# Shaping a minibinder against a tRNA-binding domain

A single phenylalanine is the only aromatic residue at this site, set among aliphatic side chains, glycines and charges of both signs. It belongs to our target, the tRNA-binding domain of the phenylalanine–tRNA ligase beta subunit from Bacillus cereus.

The target sequence: NKGVKGVVVGHVLECEKHPEADKLSKCLIDIGEEEPVQIICGAANIAKGLKVPVAKVGAVLPGNFKIKKAKLRGEASHGMVCALQELGIDGKLVSKEYADGIFIFPSDAEVGADAL

The starting design, a helical minibinder of 74 residues: GEEGERERERRALLAKMRERARTILREEGLASDELVARVIERMASEGDLETLAAIYNNPSLFFHNVFSYADELQ

The predicted pose of the binder on its target:
């Protein structure tokens, strides 16, 4: 609610190790658009089948940061999977379990819906 | 003064960002003093204290920026 826009529910269709980086995952994520998007994620808890908050290219995050297309270790990334902090939750209120990882929605969350 | 305090705070934050970026890049075998310094210099150009604090306090964004800048700078 602090100017955050463009973050939607995404469904992780595939999730495999990045070919050049052990701590990164190359993920194919359905964000409710015609085609799923490739997103490179460094969170230890990302996995196939999860529903996660995805900041689309053009999303605005806390601090007025606009997400843009990027390459991470040579692989294209068309968005960013978010932690609770990126959704505007005060870091002091985030449980230790989610402090270093991405947020996970219930399995029945609607893909493509506004994540806020 | 308030101006001096903000600059001191900004400098301290950049030091924290440097240490965290070094750790992240080291885990991927990329850390060098030069690369870390260039990544932080690039990140510092994003703006003022509030902007840098927002990057630092948003772990996915910080992680994303570190690798994106490192990729650009290699």
């Amino acid at each position: 609610n602090k100017g955050v826009k463009g973050v939607v529910v995404g469904h992780v269709l595939e999730c495999e190790k990045h070919p050049e980086a052990d701590k990164l995952s190359k993920c194919l994520i359905d964000i409710g658009e015609e085609e799923p998007v490739q997103i490179i994620c460094g969170a230890a808890n990302i996995a196939k089948g999860l529903k996660v908050p995805v900041a689309k290219v053009g999303a605005v995050l806390p601090g007025n940061f606009k997400i843009k297309k990027a390459k991470l270790r040579g692989e294209a990334s068309h968005g960013m999977v978010c932690a609770l902090q990126e959704l505007g939750i005060d870091g002091k209120l985030v449980s230790k379990e989610y402090a270093d990882g991405i947020f996970i929605f219930p399995s029945d969350a609607e893909v493509g819906a506004d994540a806020l | 003064g308030e101006e001096g305090e903000r600059e001191r705070e900004r400098r301290a934050l950049l030091a924290k960002m440097r240490e965290r970026a070094r750790t992240i890049l080291r885990e991927e075998g990329l850390a060098s003093d030069e690369l870390v310094a260039r990544v932080i210099e690039r990140m510092a150009s994003e703006g003022d204290l509030e902007t840098l604090a927002a990057i630092y306090n948003n772990p996915s964004l910080f992680f994303h920026n570190v690798f994106s800048y490192a990729d650009e700078l290699q």

Nothing here is measured in a lab: structures and outcomes alike come from computer prediction. At each step, a script mutates the incumbent, meaning the best design so far, and the variant is compared with it. Only gains are carried forward. The starting design cannot be placed on the target with confidence.

## The binder's helices and first loop

What happens with E28L/F67Q? The pair gives a predicted loss. The binder's first helix trades an acid for a hydrophobic leucine, while its fourth trades an aromatic ring for a polar amide. Neither design docks reliably, and the two effects cannot be separated.

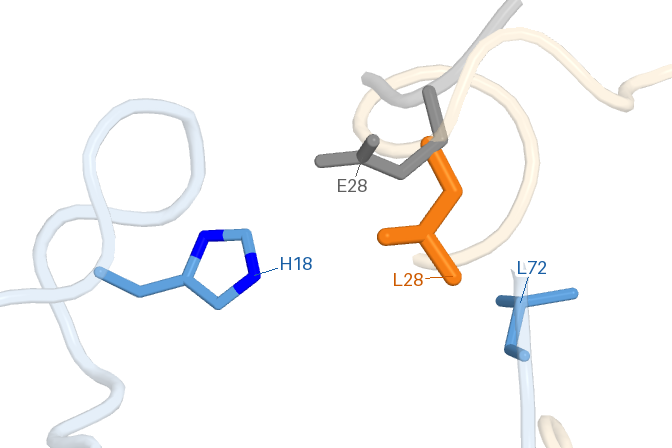
E28L near target His18 and Leu72, with the old binder laid onto the new pose, the old side chain gray, the new one orange and target residues blue. Only one of the repeated predictions is pictured each time, with dashes for its possible hydrogen bonds; only those that persist from model to model count as bonds in the text.

Does L30E/T51M make a difference? The prediction is about the same, so the starting design stays. An acid in the loop after the binder's first helix and a methionine in its third helix leave the placement uncertain.

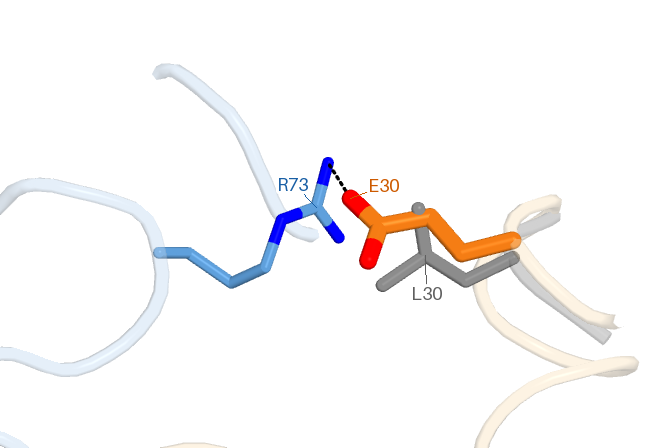
L30E beside target Arg73.

How does D71L fare? It brings a predicted loss. Leucine removes a negative charge from the binder's fourth helix and adds a greasy surface, but there are no trustworthy contacts to explain the result.

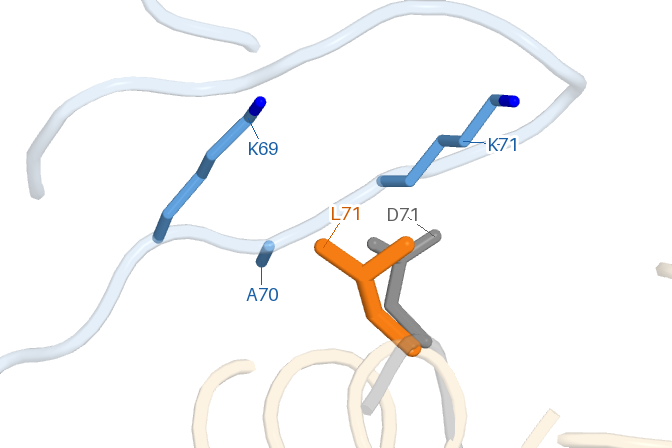
D71L near target Lys69, Ala70 and Lys71, with the old binder laid onto the new pose.

What about a ring in the loop, with L30F? The result is essentially unchanged, and the mutation is not kept. Phenylalanine is larger and flatter than the binder's Leu30, yet the design still finds no definite seat.

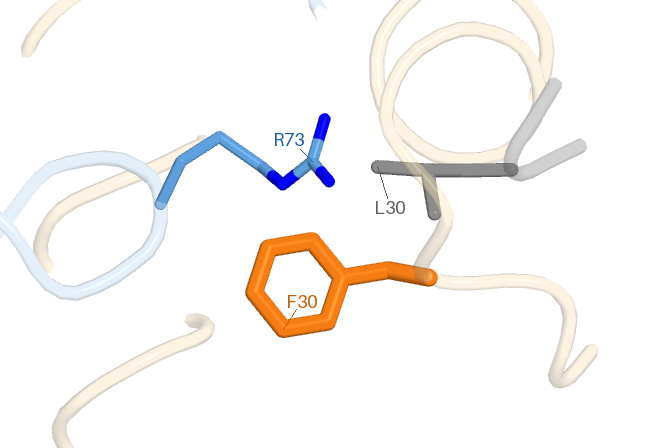
L30F beside target Arg73.

What does the conservative swap D71N do? This one is a predicted loss. Asparagine keeps roughly the shape of aspartate without its charge, which hints that the charge matters, although the docking is too uncertain to identify a partner.

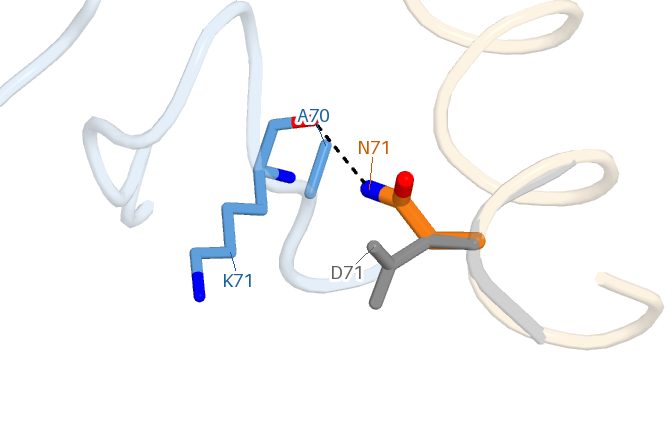
D71N near target Ala70 and Lys71, with the old binder laid onto the new pose.

How does the binder take the added aromatics of T51W/S60Y? The prediction hardly moves, and the incumbent stands. Small hydroxyl-bearing residues on the third and fourth helices become bulky rings without settling how the proteins meet.

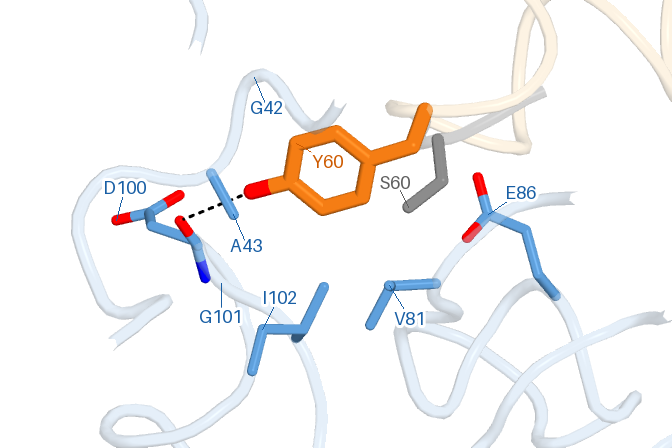
S60Y among target residues including Gly42, Glu86, Asp100 and Ile102.

Does D71Y suit the fourth helix? The answer is a predicted loss. Tyrosine offers a ring and a hydroxyl in place of the binder's acid, and no reliable pose emerges to show why it does worse.

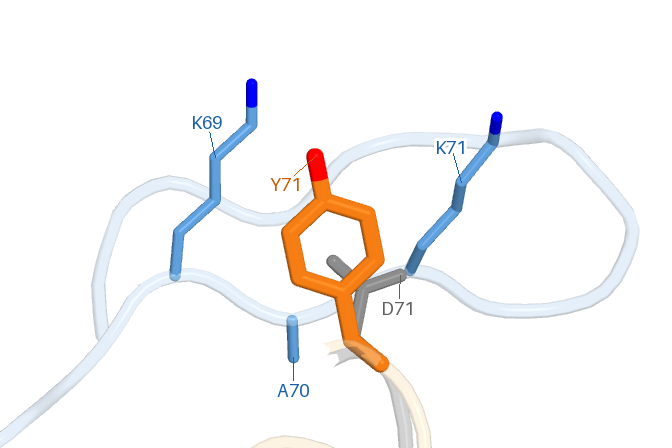
D71Y near target Lys69, Ala70 and Lys71, with the old binder laid onto the new pose.

And if F63A takes a ring away? A predicted loss follows. Alanine strips hydrophobic bulk from the binder's fourth helix, though without a dependable arrangement we cannot tie that to any contact.

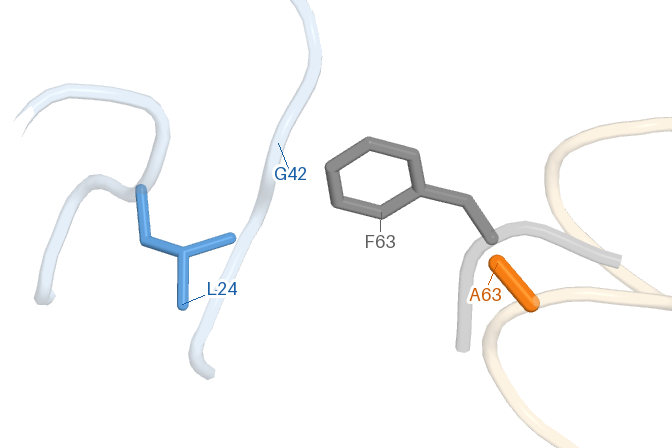
F63A beside target Leu24 and Gly42.

Where does F67Y/D71G lead? It ends in a predicted loss, with the placement still unresolved. The binder's ring gains a hydroxyl, and its Asp71 gives way to glycine, which tends to loosen helices. Either could be responsible, though the result agrees with the earlier replacements of Asp71.

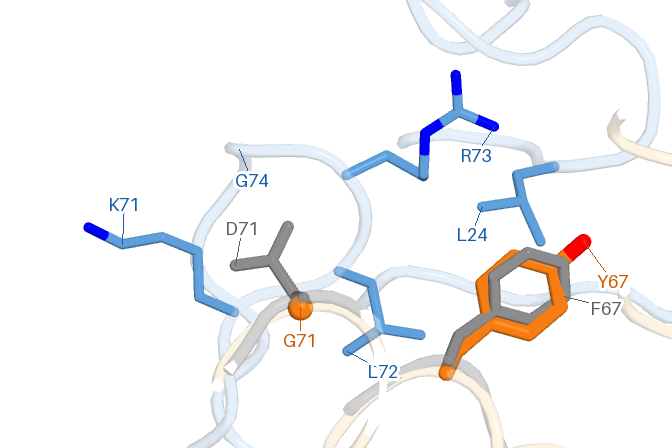
F67Y/D71G beside target Leu24, Lys71, Leu72, Arg73 and Gly74.

## The loop before the binder's fourth helix

What comes of N58L? It delivers a large predicted gain and becomes the incumbent. With asparagine in this loop the binder has no definite position, but with leucine it docks confidently. Binder Leu58 rests against target Pro62, Phe65, Gln85 and Glu86.

Proline and phenylalanine present nonpolar rings, and even glutamine and glutamate have hydrocarbon stems. Leucine can probably cover these surfaces without the cost of pulling a polar amide out of water.

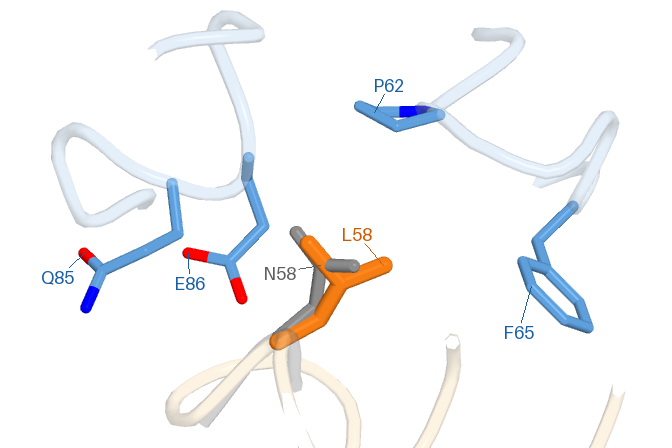
N58L beside target Pro62, Phe65, Gln85 and Glu86.

How does an acid do there, with L58E? The predicted loss is large. The leucine's contacts give way to an arrangement that can no longer be trusted. A carboxylate is likely a poor neighbor for target Pro62 and Phe65, and it may also be repelled by target Glu86.

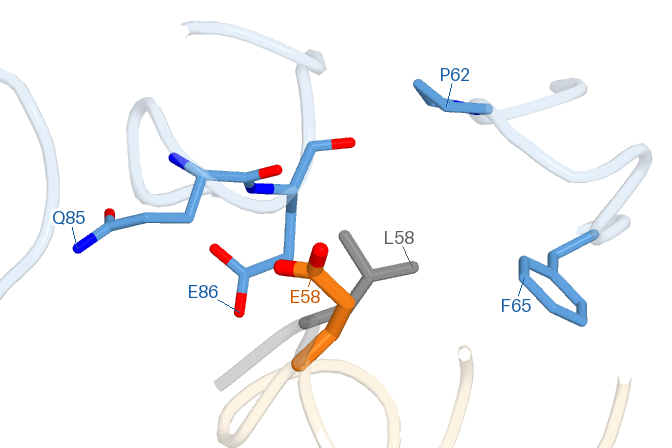
L58E beside target Pro62, Phe65, Gln85 and Glu86.

Is the shorter acid of L58D any different? It too produces a large predicted loss, and the docking again becomes uncertain. Aspartate, like the original asparagine, branches much as leucine does, so shape alone seems insufficient. Taken together, the variants suggest that this spot wants a nonpolar side chain. Leu58 stays.

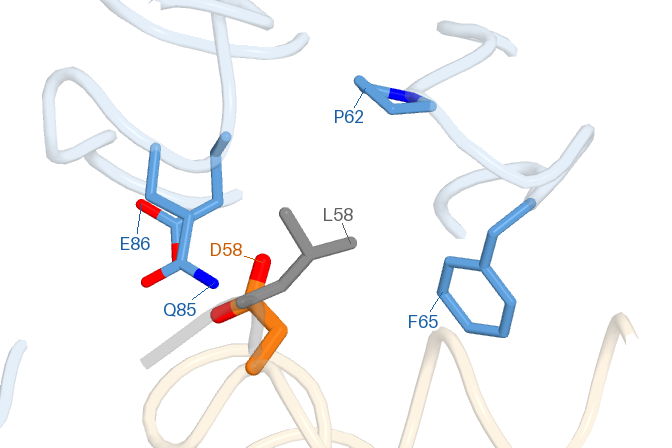
L58D beside target Pro62, Phe65, Gln85 and Glu86.

## The two ends of the fourth helix

What does A70W do near the binder's C-terminus? It earns a predicted gain and joins N58L in the incumbent. The alanine makes no consistent contact with the target, whereas the tryptophan lies against target Arg73. A broad, electron-rich indole is a natural partner for arginine's flat, positively charged tip.

Other contacts appear too: binder Asp71 meets target Leu72 and Arg73, and binder Glu46 meets target Phe65. Some of the benefit may therefore come from a better seating of the whole binder.

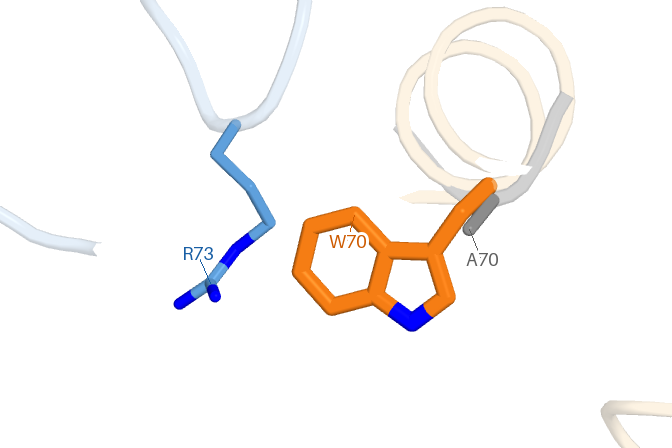
A70W beside target Arg73.

And P59T, at the other end of that helix? The outcome is a large predicted loss. Binder Pro59 leans on target Gln85, while the threonine instead makes a hydrogen bond from its backbone to target Glu86. Farther along, binder Asp71 loses touch with target Leu72. Proline often fits well at the start of a helix, and its rigidity may help position both this helix and the neighboring Leu58.

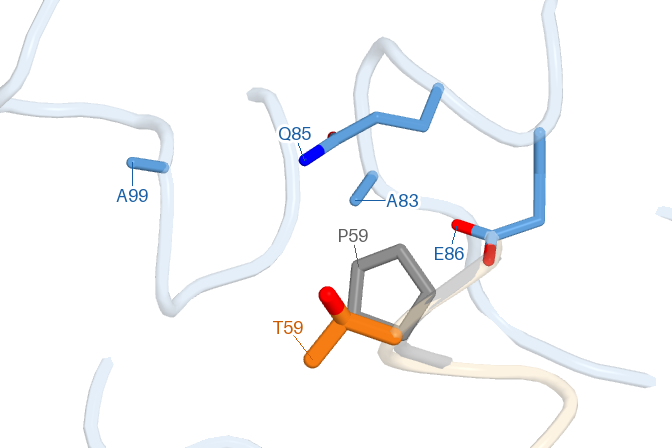
P59T near target Ala83, Gln85, Glu86 and Ala99.

How does S60A/S68P turn out? This step is a large predicted loss as well. In the incumbent, binder Ser60 touches target Met80, hydrogen-bonds to the backbone of target Ala83, and engages target Glu86 through both its backbone and its side chain. Binder Ser68 only grazes target Ala70, Lys71 and Leu72.

The variant has no settled position on the target. Alanine lacks the serine hydroxyl, and a proline well inside a helix tends to kink it. Both are plausible causes, and this step cannot tell them apart.

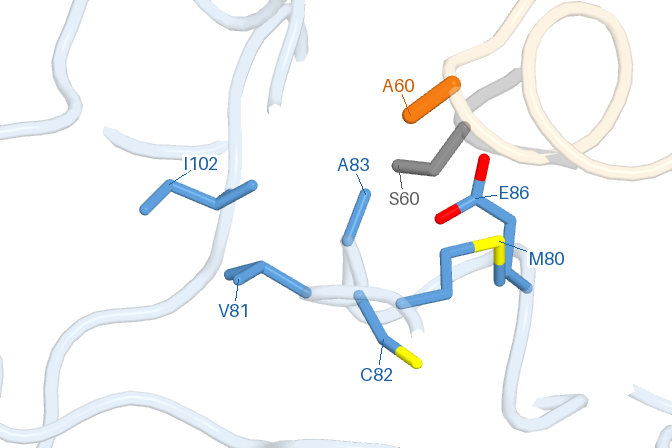
S60A among target residues including Met80, Ala83 and Glu86.

## The target-facing side of the fourth helix

What is the effect of F63R/F67Q? Together they give a predicted loss. Binder Phe63 touches target Leu24 and Gly42, and arginine keeps only Gly42. Binder Phe67 sits against target Leu24, Leu72 and Arg73, and glutamine keeps only the leucines. Contacts around target Phe65 shift too, with binder Thr51, Ala54 and Leu58 arriving as Glu46 leaves.

Swapping two rings for polar groups probably leaves the target's leucines less well covered, although neither mutation can be singled out from this step.

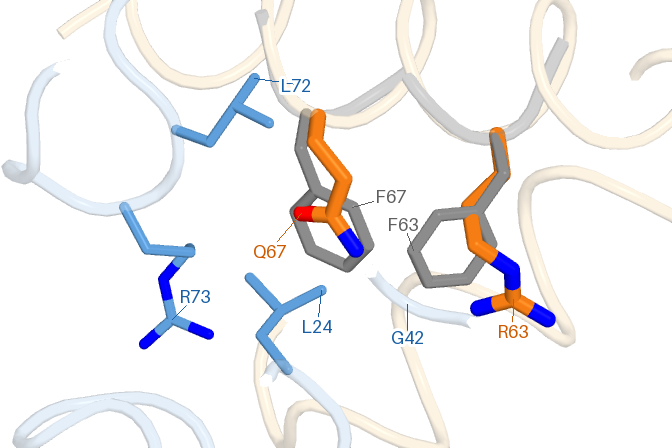
F63R/F67Q beside target Leu24, Gly42, Leu72 and Arg73.

What happens with S60R/F63Q? The pair yields a predicted gain, and both mutations enter the incumbent. Binder Arg60 keeps the serine's contact with target Met80 and its backbone hydrogen bond to target Glu86. It gives up the hydroxyl's bonds but reaches much farther, forming a salt bridge with target Asp100 and hydrogen bonds to the backbones of target Gly42 and Asp100. It also runs along target Ala43, Cys82, Ala83, Glu86 and Ile102.

Binder Gln63, meanwhile, stays on target Gly42 and lets go of Leu24. Arginine's long stem and charged tip look well matched to a pocket with both nonpolar walls and oxygen acceptors, but the gain belongs to the pair, since neither mutation is made alone.

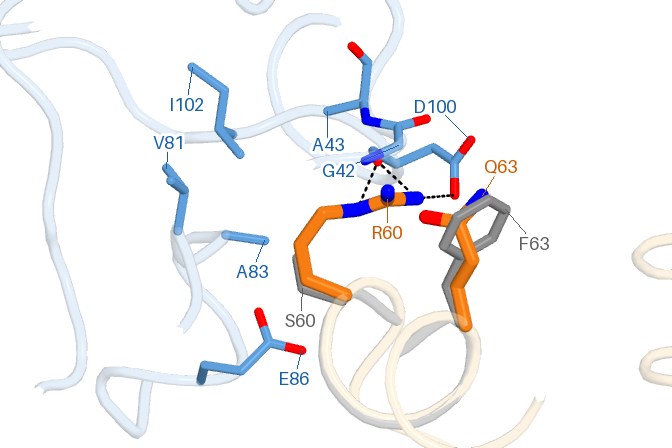
S60R/F63Q among target residues including Gly42, Ala43, Glu86, Asp100 and Ile102.

How does a ring compare in that pocket, with R60Y? It comes out as a predicted loss, so Arg60 stays. Tyrosine still touches target Ala43, Met80, Ala83 and Ile102, adds Gly101, and retains the backbone hydrogen bond to Glu86. Gone are the salt bridge and the bonds to the target's backbone. Filling the space apparently is not enough, which fits the unchanged result when tyrosine replaces serine in T51W/S60Y.

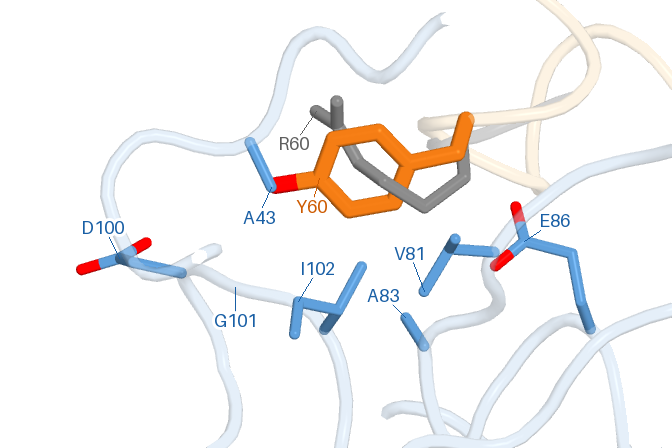
R60Y among target residues including Ala43, Ala83, Asp100, Gly101 and Ile102.

What does F67Q do by itself? It causes a large predicted loss. With the ring against target Leu24, Leu72 and Arg73, the incumbent docks confidently, and with glutamine that confidence disappears. A flexible amide is probably a poor substitute for a phenyl ring beside two leucines. Both earlier pairs containing F67Q are also losses, although the contacts do not explain why F63R/F67Q holds its pose while this variant does not.

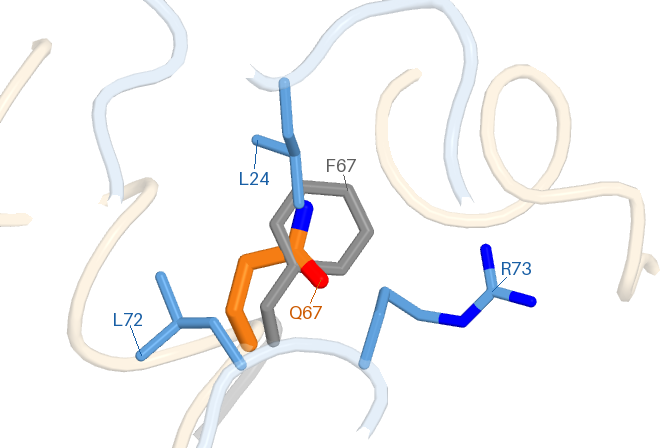
F67Q near target Leu24, Leu72 and Arg73, with the variant laid onto the earlier design's pose.

## The whole interface

The best design carries N58L/S60R/F63Q/A70W. It represents a large predicted gain over the start and has a confidently modelled interface.

Its sequence: GEEGERERERRALLAKMRERARTILREEGLASDELVARVIERMASEGDLETLAAIYNLPRLFQHNVFSYWDELQ

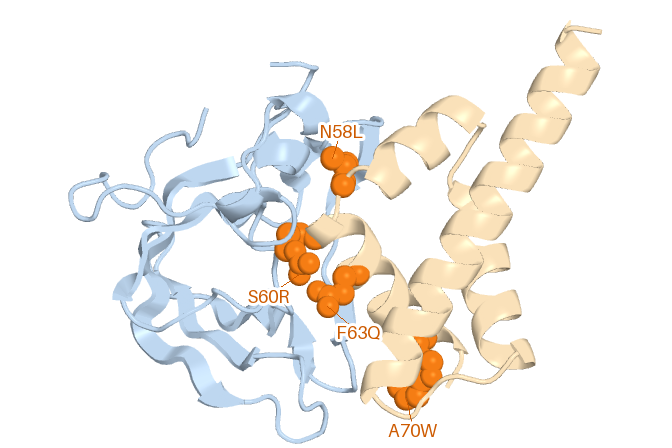
The final complex, with the target pale blue, the binder pale orange and the side chains that differ from the start as orange spheres.

The binder's fourth helix and the loop before it supply most of the interface. Target Phe65 is surrounded by binder Glu46, Ile55, Leu61 and Asn65, while binder Leu58 now rests on target Pro62, Gln85 and Glu86. Target Arg73 is another hub. It forms a salt bridge with binder Glu28 and touches binder Leu30, Phe67, Trp70 and Asp71. That aspartate also hydrogen-bonds to the backbones of target Arg73 and Gly74, which may be why its replacements do poorly, though they are all made before there is a reliable pose.

The predictions favor a nonpolar leucine at binder position 58, followed by proline at 59. At 60 they favor arginine, which reaches target Asp100 and nearby backbone oxygens, and in its company glutamine is acceptable at 63. Around target Arg73 they favor phenylalanine at 67, tryptophan at 70 and, more tentatively, aspartate at 71. They argue against asparagine or an acid at 58, threonine at 59, tyrosine in place of Arg60 and glutamine at 67. With less certainty, they also discourage alanine at 63 and a proline inside the fourth helix.